A leucine with a glutamate on either side marks the site we are looking at on CFF8240_0424, a probable transcriptional regulatory protein from Campylobacter fetus subsp. fetus. It sits on a helix that mixes greasy and acidic side chains, next to a strand carrying more negative charge.

The target sequence is: MGRAFEYRRASKEARWDKMSKLFPKLSKAITVAAKEGGIDPDMNPKLRTAIATAKAQNMPKDNIDAAIKRANGKDSSDIKTIFYDGKAAHGVQIIVETATDNPTRTVANVKSIFSKNGGEMLPSGSLNFMFSRKAIFEVVKPSGDIEELELELIDAGLTDIEENDGTLTIYGDYTSFGTLSEGIEKMGLEVKKGSLQFIPNSTVNLDESAIGELERLLDKLEDDDDVQAVYTNIE

The starting design, a helical minibinder of 70 residues, is: DAARKALIRARYRIASGFYRHLIETTDDPEKRARHMDRYLKLARYVSEQLGEDVYSAALAFVLEVERRLQ

Folding the sequences together gives this model.
């Protein structure tokens, strides 16, 4: 999977926290989920998972409630999810996930970041066959053997499971997001993060120098206010 | 109880087919070995829960795949 993406996650989150970007990005994720599937968390697994992700990051309840309210009513946000495709040196392919109320602003910013930092935006859909969309849940690893959990989650759509540093990462096809979310909740597992992500079908391996060349592009993309996530084929 | 065992048996049938497919279609030797390990651990767990031997069949499958790949 994207090992460089995992390495950069901790650095990205620390940077976002220092820049006061973390809670606004979590808030946008909640608002988008509520607009797409309704404001009632009991009826909307994506919203429940976005709320759980925000709680794991210590987002205050008032901020969470406000994000849900922004999806509803006369004053509702016009925010939506848009993906952009791009490439960079060394065979690197990049998908940029945005949550934006102004697509014209967002595409201009993303295109500018690519062109100024050694990359190039591609036509929409260029990377459709290069990545697979997966449901991904990170949960606190429970004590004891995980086989009962694994057995139930395979029935719910689990296609892979990995164990890292007290965390279980549970993968499934994107169509299984709801059933996996419900299975995870039924088993009482503590969700640290849940989302739909793009996983590269094949990867490129970069040495330290090549990764360093890409770092500014990836940082700039991640730090844009409209960007929710950046996915690459870097291993 | 009998209802719990029936559910475990039905779920294992699905999981076994899924793991066998993963093992046969995964080209990366390291990733395939991880799938084999998970499959055998699951089969051991289910054997213990049911008091029935599903582990021997899972092991035979894994060993046959390993033999073909030598």
């Amino acid at each position: 999977m994207g090992r460089a993406f995992e390495y950069r996650r901790a650095s990205k989150e620390a940077r976002w926290d220092k820049m006061s970007k973390l809670f606004p990005k979590l808030s946008k994720a909640i608002t988008v989920a509520a607009k797409e599937g309704g404001i009632d968390p009991d009826m909307n697994p994506k919203l429940r998972t976005a709320i759980a992700t925000a709680k794991a990051q210590n987002m205050p309840k008032d901020n969470i409630d406000a994000a849900i309210k922004r999806a509803n009513g006369k004053d509702s946000s016009d925010i939506k999810t848009i993906f952009y495709d791009g490439k960079a040196a060394h065979g690197v392919q990049i998908i940029v996930e945005t949550a934006t109320d102004n697509p014209t602003r967002t595409v201009a910013n993303v295109k500018s970041i690519f062109s100024k930092n050694g990359g190039e935006m591609l036509p929409s859909g260029s990377l459709n066959f290069m990545f697979s969309r997966k449901a991904i849940f990170e949960v606190v690893k429970p004590s004891g053997d995980i086989e009962e959990l694994e057995l139930e989650l395979i029935d719910a759509g689990l296609t892979d499971i990995e164990e890292n540093d007290g965390t279980l990462t549970i993968y499934g096809d994107y169509t299984s997001f709801g059933t996996l979310s419900e299975g995870i909740e039924k088993m009482g597992l503590e969700v640290k993060k849940g989302s739909l992500q793009f996983i590269p079908n094949s990867t490129v391996n970069l040495d330290e120098s090549a990764i360093g060349e890409l770092e500014r592009l990836l940082d700039k993309l991640e730090d844009d206010d409209d960007v929710q996530a950046v996915y690459t084929n870097i291993e | 109880d009998a209802a719990r065992k029936a559910l475990i048996r039905a779920r294992y049938r699905i999981a076994s087919g899924f793991y066998r497919h993963l093992i046969e279609t995964t080209d990366d030797p390291e990733k395939r070995a991880r799938h084999m390990d998970r499959y055998l651990k699951l089969a051991r767990y289910v054997s213990e829960q049911l008091g029935e031997d599903v582990y021997s069949a899972a092991l035979a499958f894994v060993l046959e795949v390993e033999r073909r790949l030598q």

Every structure and outcome here is computed, and none has been confirmed by experiment. Each candidate adds one mutation to the template, meaning the best binder so far, and is compared with it.

Which label fits R11V: beneficial, detrimental or neutral?

Prediction: Detrimental, by a wide margin. In the template, R11 on the binder's first helix lies against target L151 and E152 and forms a salt bridge with E152, although it also sits near the target's positive K186. Valine is short and uncharged, and with it the binder has no reliable placement on the target. Losing both reach and charge is the likely cause, and R11 stays.

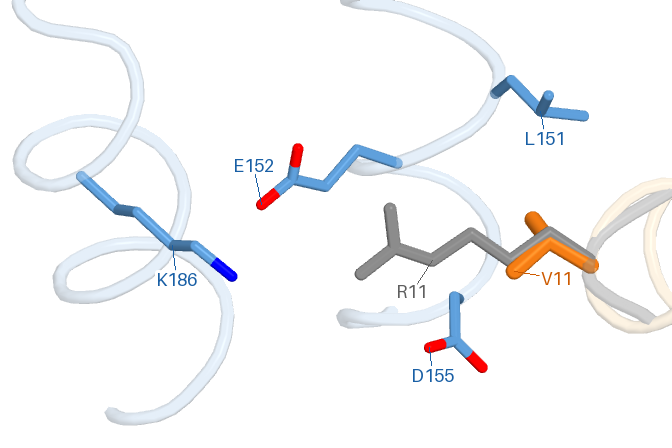
R11V laid onto the template's pose near target L151, E152, D155 and K186, with the old side chain in gray, the new one in orange and target residues in blue. Here and below, any dashes link polar atoms that lie close in one sampled model; the description keeps to bonds found in a majority of the models.

Is Y45N expected to increase the binder's affinity for the target?

Prediction: No; a large decrease is expected. Y45, on the binder's second helix, rests against target E147 and E148 and hydrogen bonds to E148. With asparagine, the modelled complex becomes uncertain. Asparagine can form hydrogen bonds too, so what goes missing is probably the length and broad surface of the ring.

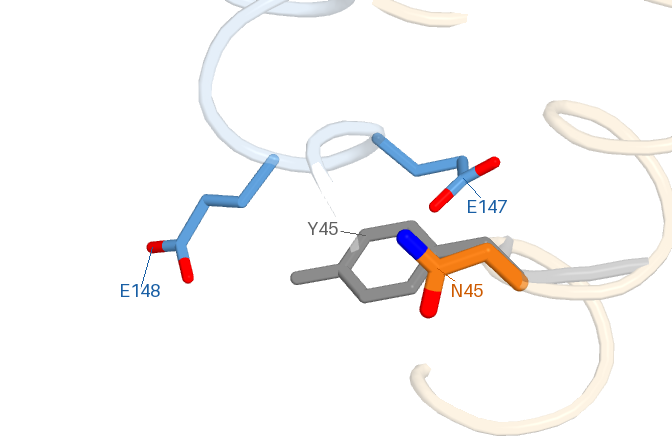
Y45N laid onto the template's pose, beside target E147 and E148.

Would L42K disrupt binding to the target?

Prediction: Yes, predicted binding is weaker. L42, also on the binder's second helix, nestles against target E147 and L151. A lysine might look attractive among so many acids, yet this candidate finds no convincing bound arrangement. One plausible reading is that a charged group fits poorly so close to the target's leucine.

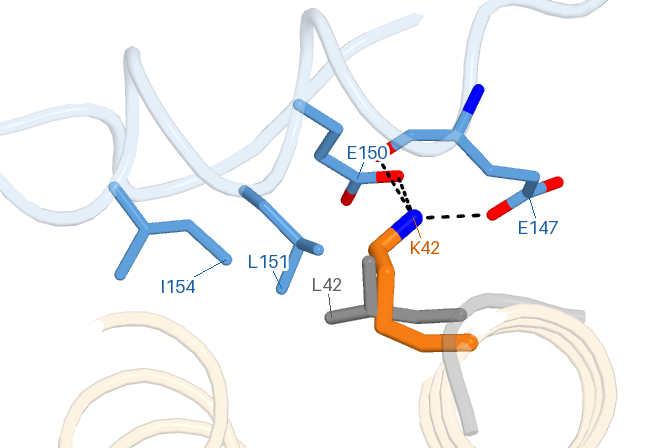
L42K with target E147, E150, L151 and I154.

What happens to binding if we go with E64D?

Prediction: Nothing really; computed binding is roughly unchanged. Position 64 lies on the binder's third helix, and neither glutamate nor the shorter aspartate keeps up any contact with the target. A tie does not replace the template, so E64 remains.

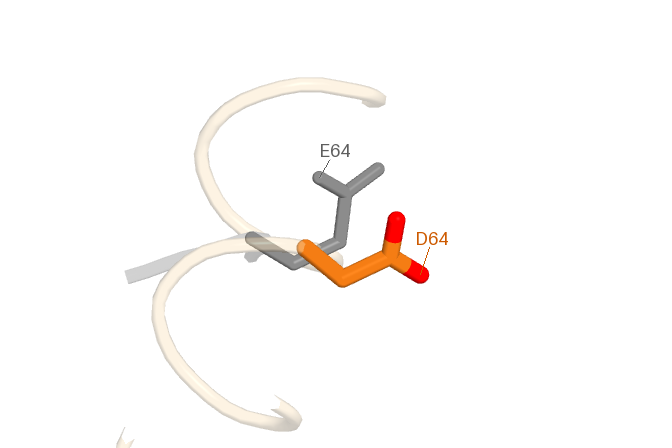
E64D, with no target residue near enough to be drawn.

What would you expect if R38I were applied to the binder?

Prediction: Expect weaker binding, most likely. From the binder's second helix, R38 leans on target I146 and forms salt bridges with E147 and E150. Isoleucine offers a greasy surface but nothing to pair with those acids, which may explain why the candidate cannot be docked with any certainty.

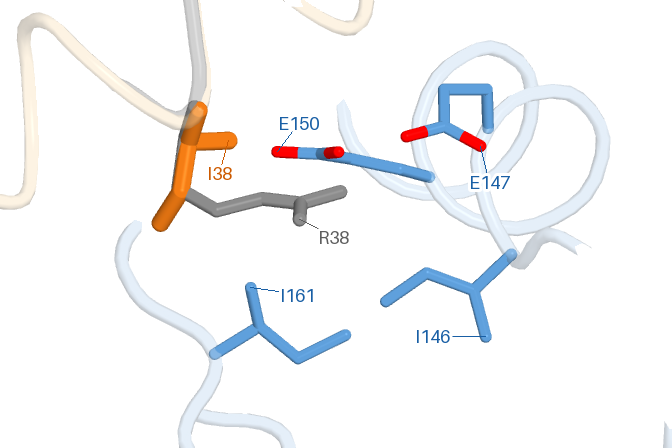
R38I laid onto the template's pose, among target I146, E147, E150 and I161.

Would ordering D37T give us a better binder than we have now?

Prediction: No, an equivalent binder is predicted. Although it neighbours R38 on the binder's second helix, D37 makes no lasting contact with the target, and neither does threonine. Consecutive residues in a helix point in different directions, so one can matter while the next hardly does.

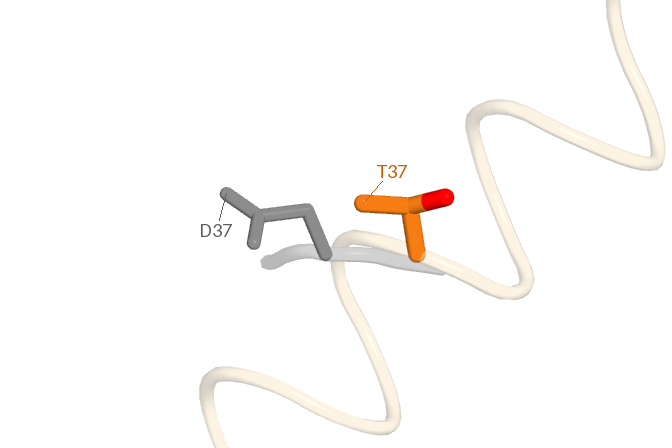
D37T, with no target residue within drawing range.

Is R38Y best labelled beneficial, detrimental or neutral?

Prediction: Detrimental. Tyrosine gives up the arginine's contact with target I146 and its salt bridges to E147 and E150, settling against target I161 instead. Binder F18 also picks up target L158, but that does not make up the difference. Since isoleucine and tyrosine both fall short here, the positive charge looks like the valuable feature.

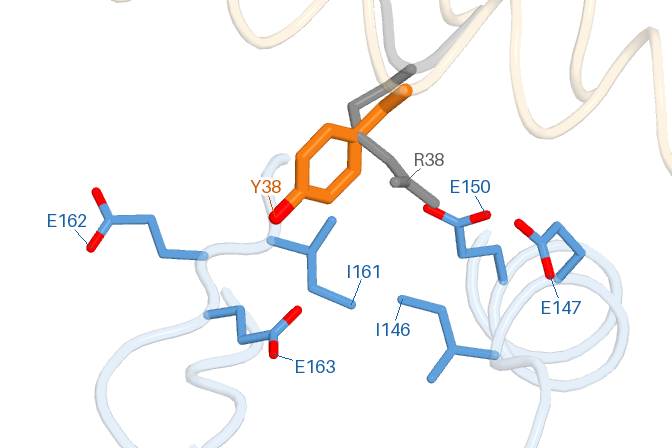
R38Y with target I146, E147, E150, I161, E162 and E163.

Should we expect L42Q to raise affinity?

Prediction: No; little change is expected. Glutamine keeps the leucine's contacts with target E147 and L151 and adds a hydrogen bond to the backbone of E147. A polar side chain is therefore tolerated here, which suggests that lysine's trouble lies in its charge or extra length. The starting design is still the template.

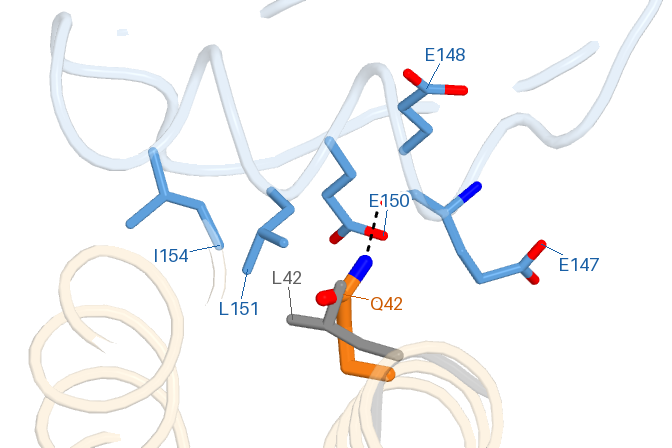
L42Q with target E147, E148, E150, L151 and I154.

Would K31R disrupt binding?

Prediction: No, it enhances predicted binding. On the binder's second helix, K31 only grazes target D160, while the arginine grazes E235, the target's last residue. Elsewhere, binder I14 gains contact with target I154 and binder Y45 with target L151, as binder Y19 loses its contact with I154. The benefit may come from this shifted packing, since the arginine's own faint contact hardly explains it. K31R joins the template.

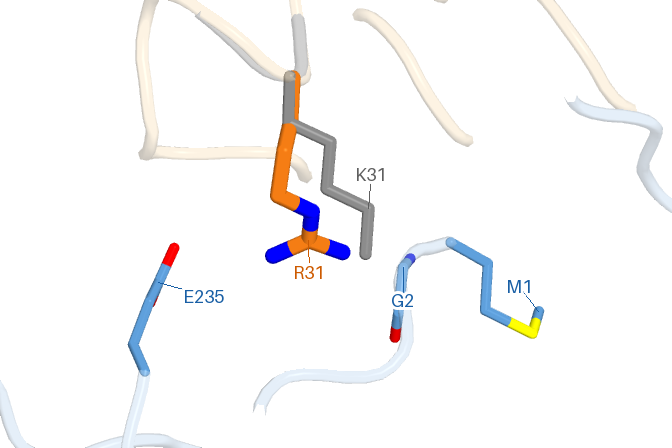
K31R with the earlier binder laid onto the new pose, near target M1, G2 and E235.

What happens to binding with Y12E?

Prediction: Modelled binding gets weaker. Position 12, on the binder's first helix, just brushes target L151 as either tyrosine or glutamate, and binder R11 even gains a contact with target I154. The contacts do not account for the drop, though adding negative charge near an acidic surface could contribute. Y12 stays.

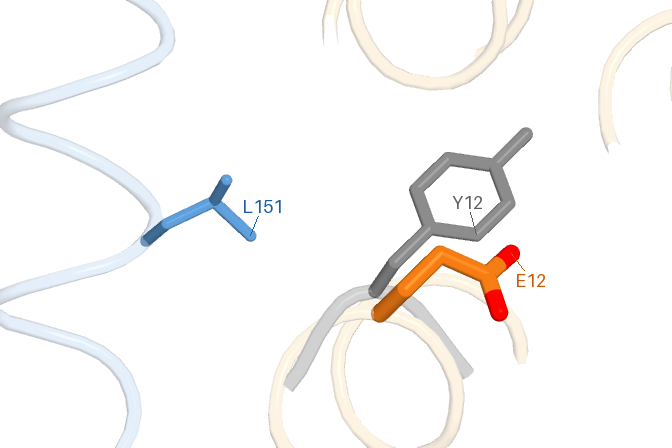
Y12E beside target L151.

What would you expect from Y45N now that the template carries K31R?

Prediction: Expect much weaker binding. In this template, the tyrosine spreads across target D145, E147, E148 and L151. Asparagine again leaves the binder without a dependable bound position. The same large loss in two backgrounds strengthens the case that the ring acts as an anchor.

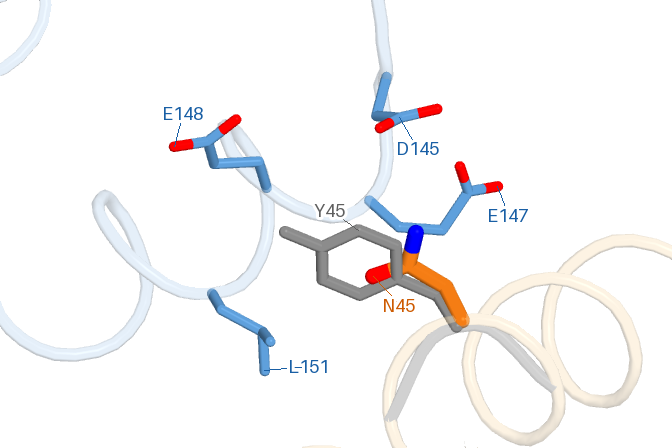
Y45N laid onto the template's pose, with target D145, E147, E148 and L151.

Would ordering F18N get us a better binder?

Prediction: Yes, a better binder is predicted. F18, on the binder's first helix, sits against target I154 and T159. Asparagine keeps the T159 contact, lets go of I154 and hydrogen bonds to the backbone of target L158. Meanwhile, binder R11 gains contact with target I154, and binder V46 loses target L151. An available backbone group seems to suit a small amide better than a ring with no polar atoms. F18N is carried forward alongside K31R.

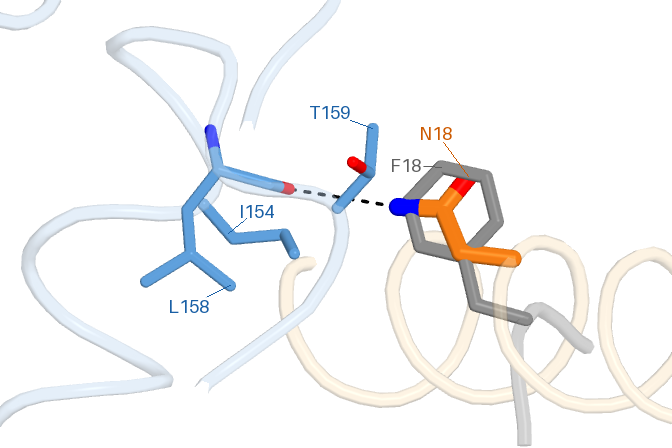
F18N with target I154, L158 and T159.

Beneficial, detrimental or neutral: which describes R11N?

Prediction: Strongly detrimental. By now, binder R11 lies along target L151, E152, I154 and D155, forms salt bridges with both acids and hydrogen bonds to the backbone of L151. Asparagine instead touches target I154 and G157, with a hydrogen bond to the I154 backbone. The losses spread: binder N18 drops its bond to target L158, and binder R34 loses its salt bridge to target D160 and its bond to the I161 backbone. As with valine, a short neutral side chain apparently cannot do the arginine's job.

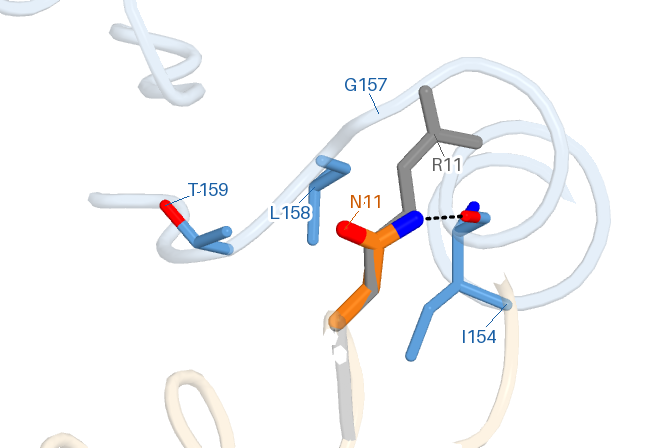
R11N with the earlier binder laid onto the new pose, near target I154, G157, L158 and T159.

Is D27E expected to increase affinity?

Prediction: No; about the same affinity is expected. D27, in the loop between the binder's first two helices, hydrogen bonds to target S202, which glutamate only skims. Binder R34 also loses its links to target D160 and I161. These contacts appear dispensable, so their presence in a structure is no proof of importance. The template keeps D27.

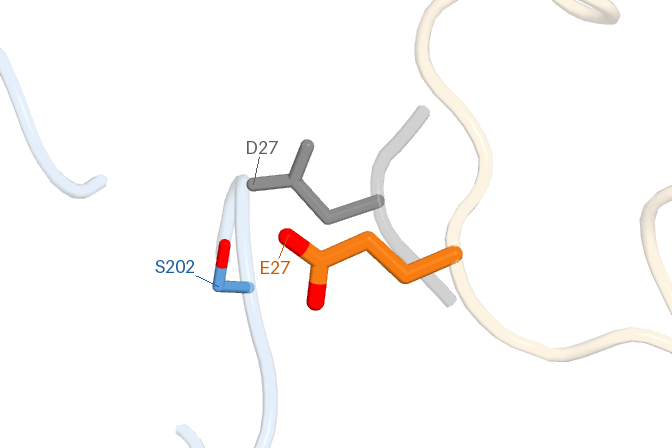
D27E beside target S202.

Would Y19L disrupt binding to the target?

Prediction: No, modelled binding looks undisturbed. Y19, on the binder's first helix, rests on target E150 and hydrogen bonds to it, whereas leucine scarcely reaches it. Binder R38 trades its salt bridge with target E147 for one with D160 and a bond to the I161 backbone, and binder L42 loses contact with target E150. The gains and losses may simply cancel, and Y19 stays.

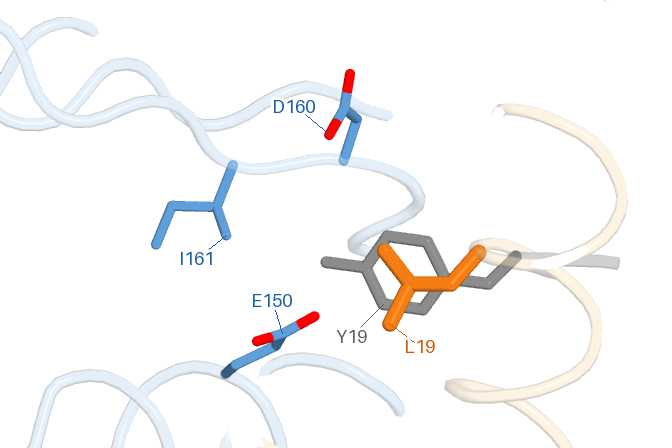
Y19L with target E150, D160 and I161.

What happens to binding if we choose A15R?

Prediction: Computed binding gets weaker. A15, on the binder's first helix, tucks against target I154. Arginine touches target E150, I154 and L158, forms salt bridges with E150 and D160, and bonds to the backbone of T159. Its neighbours pay for this: binder R11 and N18 lose their hydrogen bonds to the target backbone, and binder L22 comes away from target D160. The bulky side chain probably disturbs a close fit that alanine allows, so A15 remains.

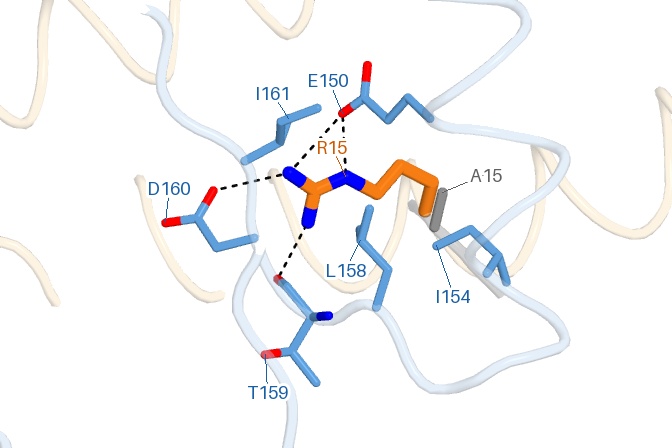
A15R among target E150, I154, L158, T159, D160 and I161.

What would you expect if D28S were applied to the binder?

Prediction: Expect stronger binding, probably. D28, in the loop after the binder's first helix, holds its negative charge close to target E235. Serine removes that charge and hydrogen bonds to E235 instead. Exchanging a repulsion for an attraction is the likely source of the gain, and D28S enters the template.

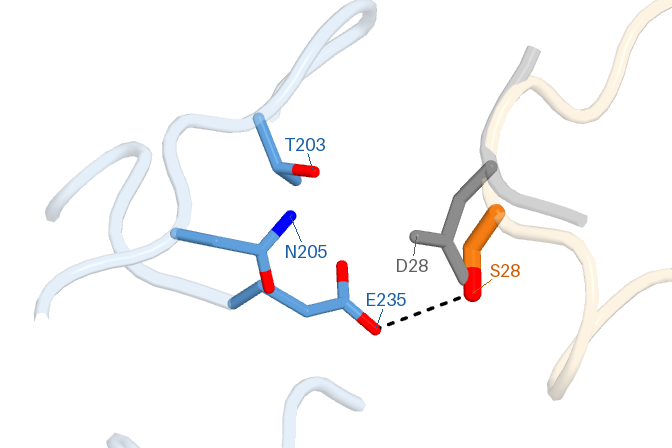
D28S with target T203, N205 and E235.

The best design overall combines F18N, D28S and K31R. It is predicted to bind far better than the starting design, and its interface is modelled with confidence.

Its sequence is: DAARKALIRARYRIASGNYRHLIETTDSPERRARHMDRYLKLARYVSEQLGEDVYSAALAFVLEVERRLQ

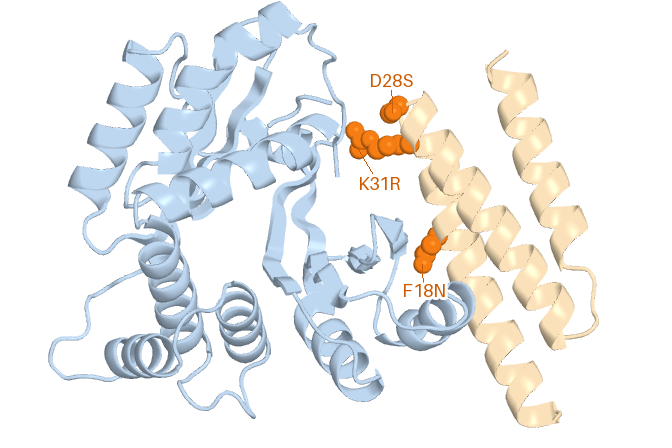
The whole final complex, with the target in pale blue, the binder in pale orange and the side chains changed by F18N, D28S and K31R as orange spheres.

For this target, the predictions favor a binder anchored on the acidic helix by R11, Y45 and R38. Binder position 11 calls for a long, positive side chain that can lie across target L151 and pair with E152 and D155. Position 45 does best with tyrosine's broad ring over target E147, E148 and L151, and position 38 with an arginine facing target E147 and E150.

Around those anchors, the predictions favor a small residue at binder position 15, an uncharged leucine or glutamine at 42, and an asparagine at 18 to meet the backbone of target L158. Near target E235, they prefer serine at binder position 28 and arginine at 31, which forms a salt bridge with E235 in the final model. Binder positions 19, 27, 37 and 64 each tolerate the one substitution tried.

The changes to avoid are shrinking or neutralizing the anchors and placing acids at binder positions 12 or 28. Positive charge also needs care: even on this acidic surface, arginine at 15 and lysine at 42 are predicted to weaken binding, so a new charge seems to help only where it fits without unsettling its neighbours.